# An antibody interface on 3-hydroxyanthranilate 3,4-dioxygenase

The binder, an antibody Fv, covered a patch of 3-hydroxyanthranilate 3,4-dioxygenase that combined an arginine-bearing helical region with strands and loops of mixed polar and hydrophobic character.

Target sequence: MERPVRVRTWVEENRDSFLPPVCNKLLHKEQLKVMFIGGPNIRKDYHIEEGEEVFYQLQGDMVLQVLERGKHRDVAIQQGEIFLLPAGIPHSPQRFANTVGLVIERRRLKTELDGLRYYVGNTTDVLFEKWFYCEDLGTQLAPIIQEAERGHVAVAAGGLLCGDHGGTAPEPDPR

Starting design: VH: EVQLQQSGAELVKAGASVKLSCPASGLSVNTDFIHWVKQRPEQGLEWIGRIVMKFSLIKFDPKFQGKATITADTSSNTAYLQLSSLTSEDTAVYYCARQGYFRLDYWGQGTTLTVSS VL: DIQMTQSSSSFSVSLGDRVTITCKATEDIDKFLAWYQQKPGSAPRLLISGATTLATGVPSRFSGSGSGKDYTLSITSLQTEDVATYYCQQSFSSVWTFGGGTKLEIK

A model of the two together, with the target as the first chain:
Amino acid sequence: MERPVRVRTWVEENRDSFLPPVCNKLLHKEQLKVMFIGGPNIRKDYHIEEGEEVFYQLQGDMVLQVLERGKHRDVAIQQGEIFLLPAGIPHSPQRFANTVGLVIERRRLKTELDGLRYYVGNTTDVLFEKWFYCEDLGTQLAPIIQEAERGHVAVAAGGLLCGDHGGTAPEPDPR
Amino acid sequence: EVQLQQSGAELVKAGASVKLSCPASGLSVNTDFIHWVKQRPEQGLEWIGRIVMKFSLIKFDPKFQGKATITADTSSNTAYLQLSSLTSEDTAVYYCARQGYFRLDYWGQGTTLTVSS
Amino acid sequence: DIQMTQSSSSFSVSLGDRVTITCKATEDIDKFLAWYQQKPGSAPRLLISGATTLATGVPSRFSGSGSGKDYTLSITSLQTEDVATYYCQQSFSSVWTFGGGTKLEIK
Repeated sequence: MERPVRVRTWVEENRDSFLPPVCNKLLHKEQLKVMFIGGPNIRKDYHIEEGEEVFYQLQGDMVLQVLERGKHRDVAIQQGEIFLLPAGIPHSPQRFANTVGLVIERRRLKTELDGLRYYVGNTTDVLFEKWFYCEDLGTQLAPIIQEAERGHVAVAAGGLLCGDHGGTAPEPDPR
Repeated sequence: EVQLQQSGAELVKAGASVKLSCPASGLSVNTDFIHWVKQRPEQGLEWIGRIVMKFSLIKFDPKFQGKATITADTSSNTAYLQLSSLTSEDTAVYYCARQGYFRLDYWGQGTTLTVSS
Repeated sequence: DIQMTQSSSSFSVSLGDRVTITCKATEDIDKFLAWYQQKPGSAPRLLISGATTLATGVPSRFSGSGSGKDYTLSITSLQTEDVATYYCQQSFSSVWTFGGGTKLEIK
């Protein structure tokens, strides 16, 4: 049994882990994944998973973009606030410089798949989508994002193609 | 290197409005929080609020609701503080500062506002 | 929301003194506390974050301590350049607040 951790002290000691390109550090990683995540990291990809996720902002705010009941919503999670994301809701975390949040999720079951999705502009039309068994999100996500970007730079219309992604890279390894 | 180069002194009549600027370099107002802090002559520091421009996330100390408006412009990389219905209580130095981890680590030099009758 | 109180508004001090400045929060702020130094005519400068961590370039004669609601800034062997006003500030809540400041003056 590990001893209790004074969170603020641990975060300060590990603050380099919260900067790009890594942006996160796991405190616990077995059945429950308990991780702290920094920024900046602005993304256009949406992630879908079959488990619930808990978001808590230790310092600074974040915005969790979701697609709920066919509508895009921005969920602002302010410093000190906690939010439960229900299973299966597509979401895209938007994180700012010198902020730190807590995320709790569970290990995937062998029968579960994660999704990576892009939408056309601000619409709900799917531009790209790929489902995969998630063993290591950090190493698996980057190739999928690259595939999406190559395929859709050539075909996008109007929206931008946007070699303009809100983010630089996939979400860092959550392990 | 982070720099916050605030505009120069302002002299403004009571009842008017003023907009103070905080051009920044070495950071992005789109993804960095910028804070505003007030200091009346020979008084302490008062936190006004802060902004990050992506999604326009703004927070104020309730004391400044209705008095202060915080905005930013990504194209000029500049944060702004607007003060309305100026009174002598608004005569102060106004600082902008960047949010580091749990603190304000870079400060502008301050803009002195004097409100005249 | 969370109010920060520095019990002394000023101290008369001599060079070489050990000086202790206190700061009390109305709620437990779990070491989400910073200390700033401000000299006349200048912007504040970060000294300490996380109640105890010295900022880069801050002399080791400065130290911070405390937990819960009660915090202190200590200066050992006071130097001329340490004559200033010192502010504590909490970042625990979404509304940040400063203490009222403590001014050091040479006797």

Numbering ran sequentially along each chain, and binder residues were labelled heavy or light. All structures and judgments of binding came from prediction, with nothing measured.

## The heavy CDR3 loop

The first design put phenylalanine in place of heavy Tyr101, which lay against target Arg15, Leu19, Asn98 and Val100. Predicted binding was essentially unchanged, so the starting design remained the incumbent, the best so far. The ring kept those contacts and added target Phe18, suggesting that the hydroxyl was dispensable.

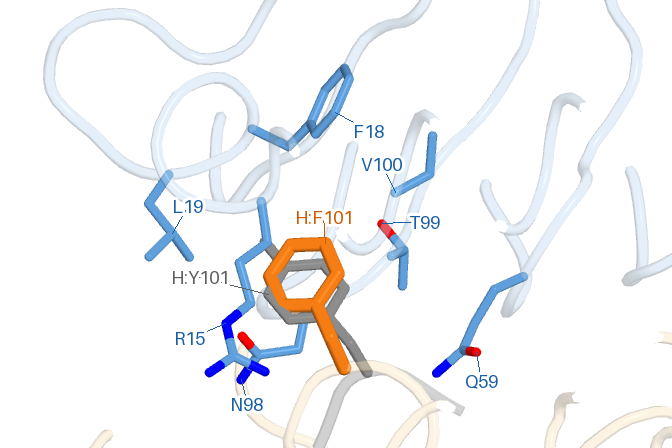
Phenylalanine (orange) in place of heavy Tyr101 (gray), with target residues including Arg15, Phe18 and Val100 (blue). Only one of the repeated predictions is pictured each time, with dashes for its possible hydrogen bonds; the description keeps to bonds found in a majority of the models.

Next came aspartate in place of heavy Gly100, whose backbone hydrogen-bonded to target Gln59. This was predicted to weaken binding greatly. No reliable bound structure emerged to explain why, though the loop may have needed glycine's small size or flexibility.

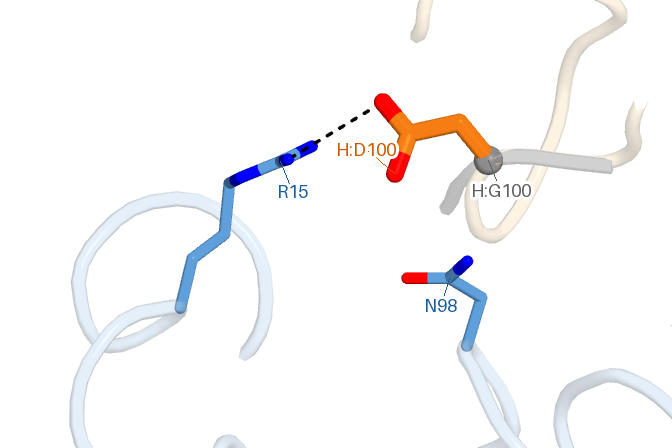
Aspartate in place of heavy Gly100, with target Arg15 and Asn98.

Serine in place of heavy Tyr101 revisited the ring beside target Arg15, Leu19, Asn98 and Val100. The design was expected to be a much weaker binder. Serine only grazed target Glu12 and Asn98, probably being too small to cover this surface.

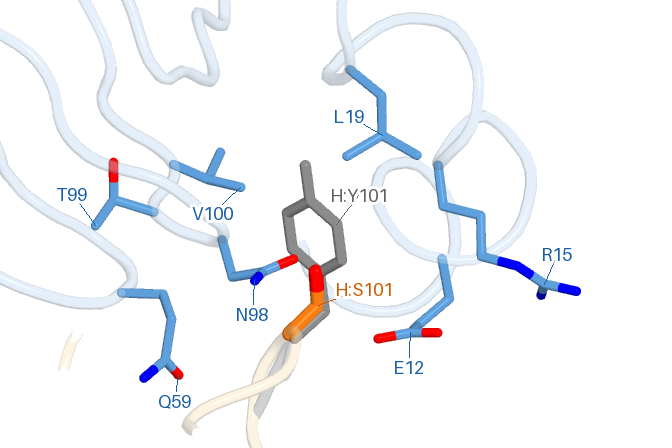
Serine in place of heavy Tyr101, with target Glu12, Arg15 and Asn98.

Histidine in place of the same heavy Tyr101 came with alanine in place of light Lys31, which touched target Arg8 and sat near the like charge of target Arg6. Predicted binding stayed about level. Histidine retained the ring's contacts except target Val100, and alanine kept the packing and backbone hydrogen bond with target Arg8, so the pair apparently preserved what mattered.

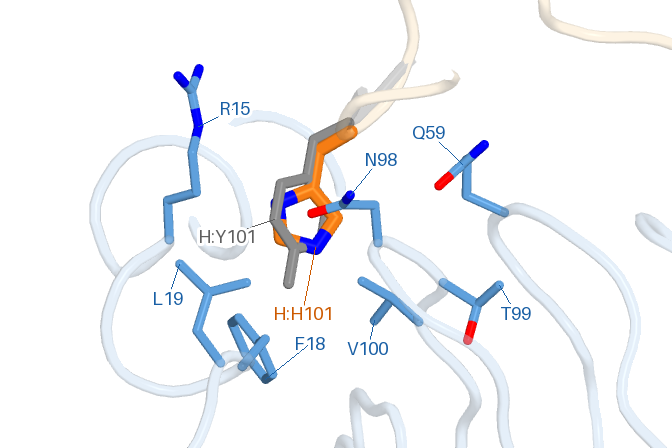
Histidine in place of heavy Tyr101, with target Arg15, Leu19 and Asn98.

Tyrosine in place of heavy Arg98 altered a residue that only brushed target Asn98. The mutation was computed to be highly unfavorable. Tyrosine hydrogen-bonded to that asparagine, and heavy Asp32 met target Ala97, gains that did not explain the result. Perhaps arginine had supported the loop's shape.

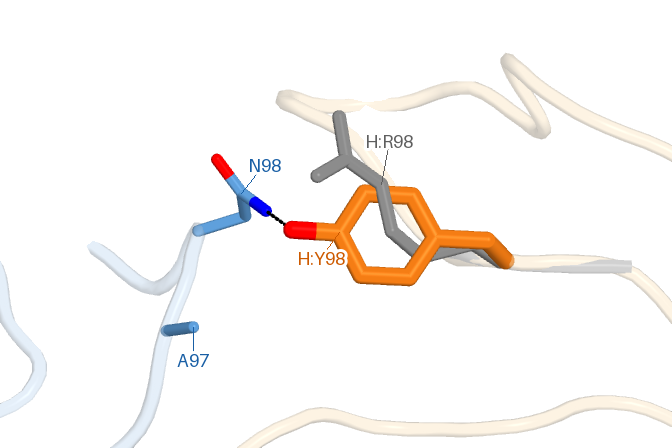
Tyrosine in place of heavy Arg98, with target Ala97 and Asn98.

## Heavy CDR1 and the target's loops

Another design had serine in place of heavy Thr31, which rested on target Pro40 and Ile42 and shared a backbone hydrogen bond with target Ala97. Predicted binding was weaker. The bond survived but the packing disappeared, implying that threonine's methyl group supplied useful hydrophobic contact.

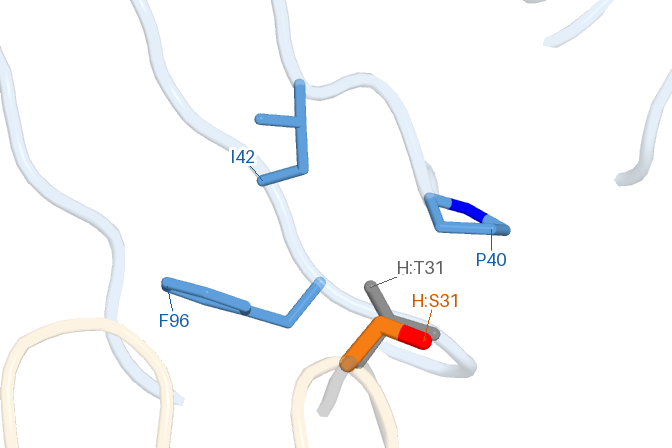
Serine in place of heavy Thr31, with target Pro40, Ile42 and Phe96.

Tyrosine in place of heavy Phe33 added a hydroxyl to a ring touching target Asp61, Phe96 and Thr99. This was predicted to strengthen binding, and the design became the incumbent. Tyrosine stayed against target Thr99 and hydrogen-bonded to both the side chain and backbone of target Asp61. These bonds likely outweighed the loss of one between the heavy Phe102 backbone and target Gln59.

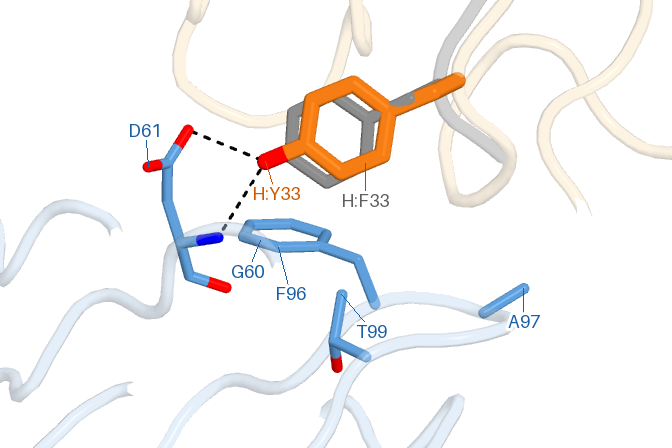
Tyrosine in place of heavy Phe33, with target Asp61, Phe96 and Thr99.

Histidine in place of heavy Tyr33, the partner of target Asp61, was combined with tyrosine in place of light Phe32, which leaned on target Arg8. The pair was computed to be unfavorable. The new tyrosine kept that contact, while histidine touched target Gly60 and Phe96 and bonded to the side chain of target Asp61 but not its backbone. Histidine's shorter reach was a plausible cause, although neither mutation was tested alone.

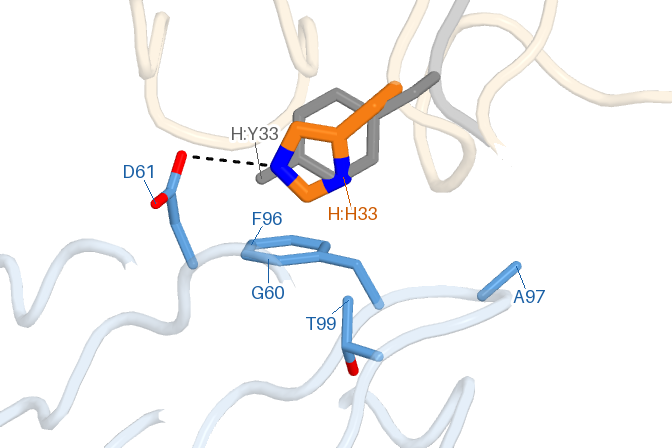
Histidine in place of heavy Tyr33, with target Gly60, Asp61 and Phe96.

## Heavy CDR2, light CDR1 and their neighbors

Proline in place of heavy Arg50 accompanied tyrosine in place of heavy Phe55. The arginine had formed a salt bridge with target Asp61, and the phenylalanine had covered target Val63, Gln65, Asp74, Gln94 and Phe96. Predicted binding was far weaker. The complex could not be modelled with confidence, so the cause remained uncertain, but proline lacked the positive charge and might have distorted the backbone.

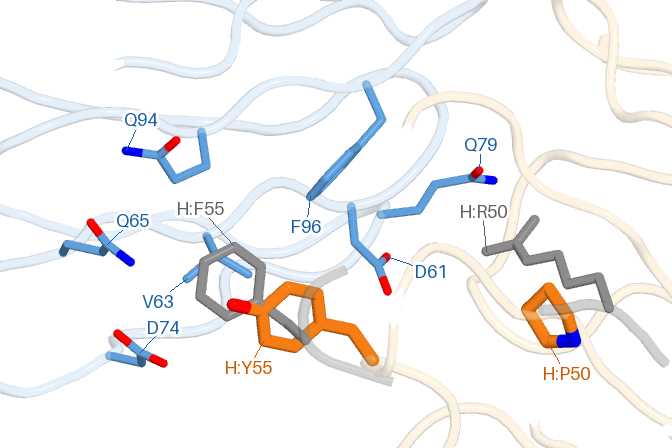
Tyrosine in place of heavy Phe55 and proline in place of heavy Arg50, with target Asp61, Val63 and Phe96.

The following design carried lysine in place of heavy Arg50, opposite target Asp61, and aspartate in place of light Phe32, against target Arg8. It was expected to be a weaker binder. Aspartate formed a salt bridge with target Arg8, but lysine found no lasting partner. Losing arginine's reach, the aromatic ring or both may have cost more than the new bridge returned.

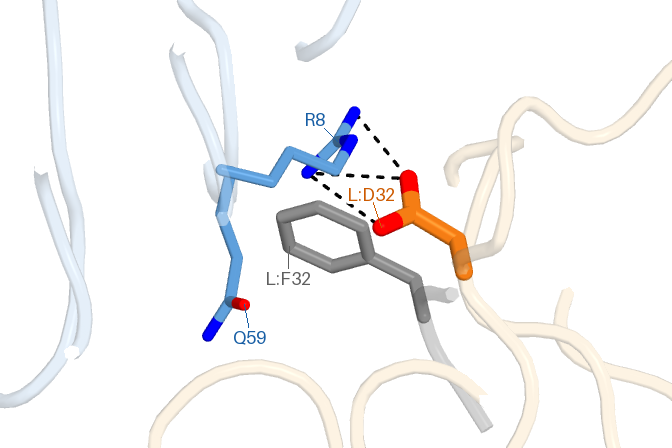
Aspartate in place of light Phe32, with target Arg8 and Gln59.

Proline in place of light Lys31 changed a residue that had no persistent target contact in the incumbent. Predicted binding was stronger, and the mutation was carried forward with heavy Tyr33. Proline nestled against target Arg8 and Glu12, and light Asp28 gained salt bridges to target Arg6 and Arg8. Meanwhile, light Asp30 lost its bridge to target Arg6, and heavy Phe102 left target Val11. Stiffening the loop and removing a positive charge near the arginines could both have helped.

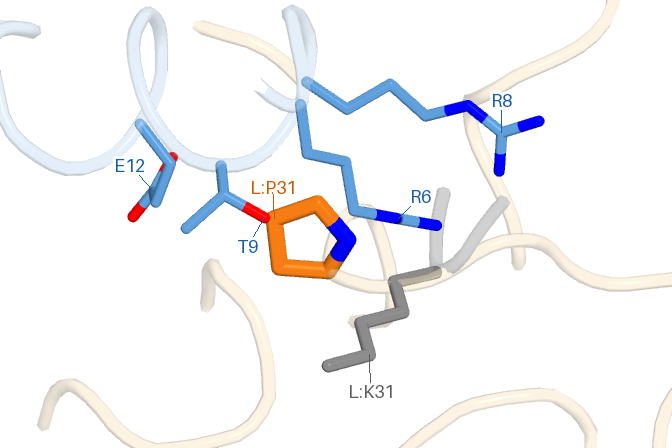
Proline in place of light Lys31, with target Arg6, Arg8 and Glu12.

Lysine in place of heavy Leu57, which contacted target Val63 and Phe96, was paired with glycine in place of heavy Arg103, which lay near the similarly charged target Arg15. Together they were predicted to weaken binding sharply. Lysine merely skimmed target Val63 and Ala76, glycine held no contact, and heavy Tyr33 lost its bond to the target Asp61 backbone. Lost hydrophobic packing or a looser heavy CDR3 could have been responsible.

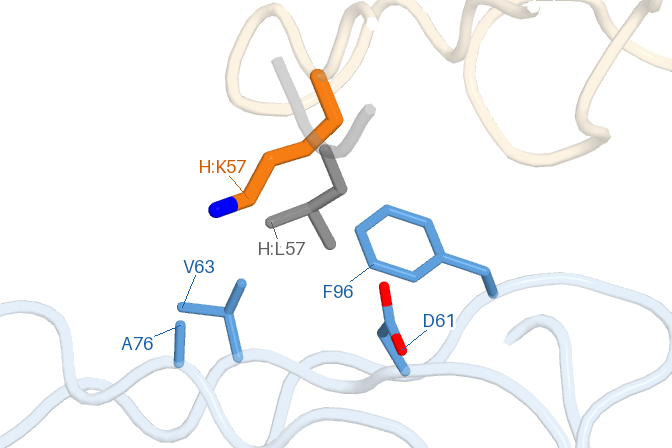
Lysine in place of heavy Leu57, with target Val63, Ala76 and Phe96.

Methionine in place of heavy Arg50 made the salt-bridge partner of target Asp61 neutral. This was computed to be strongly unfavorable. Methionine did not engage the target, and heavy Tyr33 lost its bond to the target Asp61 side chain, although heavy Lys59 took over the bridge. Arginine seemed to have organized this polar network.

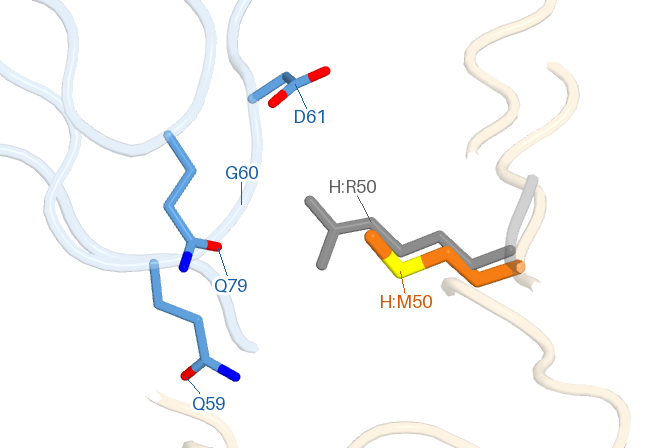
Methionine in place of heavy Arg50, with target Asp61 and Gln79.

Methionine in place of heavy Leu57 came with phenylalanine in place of heavy Tyr101. Leucine had touched target Val63 and Phe96, and tyrosine now lay on target Arg15, Phe18 and Val100. Expected to be a stronger binder, this design became the incumbent. Methionine met target Asp61 and Phe96, while phenylalanine added target Val11 and Asn98, bonding to the latter through its own backbone. Heavy Phe102 also reached target Val100. Broader packing was a likely reason, but neither mutation could take sole credit, since phenylalanine alone had been neutral in a different background and methionine was never isolated.

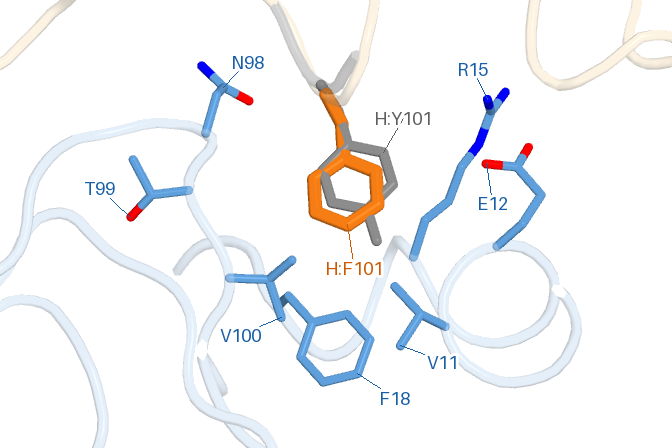
Phenylalanine in place of heavy Tyr101, with target Val11, Arg15, Phe18 and Asn98.

## The whole interface

The best design combined heavy Tyr33, Met57 and Phe101 with light Pro31, and its predicted binding was far stronger than at the start.

Final design: VH: EVQLQQSGAELVKAGASVKLSCPASGLSVNTDYIHWVKQRPEQGLEWIGRIVMKFSMIKFDPKFQGKATITADTSSNTAYLQLSSLTSEDTAVYYCARQGFFRLDYWGQGTTLTVSS VL: DIQMTQSSSSFSVSLGDRVTITCKATEDIDPFLAWYQQKPGSAPRLLISGATTLATGVPSRFSGSGSGKDYTLSITSLQTEDVATYYCQQSFSSVWTFGGGTKLEIK

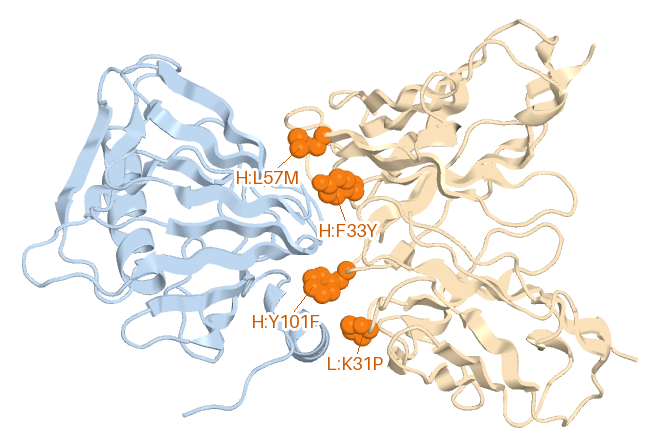
The final complex, with the target pale blue, the binder pale orange and the mutated side chains as orange spheres.

Around target Asp61, the predictions favored a hydrogen-bonding tyrosine at heavy 33 and arginine at heavy 50, although that arginine finally bonded to target Gln79. Beside target Phe96, they favored a nonpolar side chain at heavy 57, alongside the broad contacts of heavy Phe55. They also preferred threonine at heavy 31 against target Ile42 and an aromatic ring at heavy 101 against target Arg15. Facing target Arg6 and Arg8, the favored arrangement was proline at light 31 with aspartates nearby.

The changes to avoid, by these predictions, were shrinking heavy 31 or 101 to serine, replacing heavy Arg50, and putting aspartate in place of heavy Gly100 or tyrosine in place of heavy Arg98.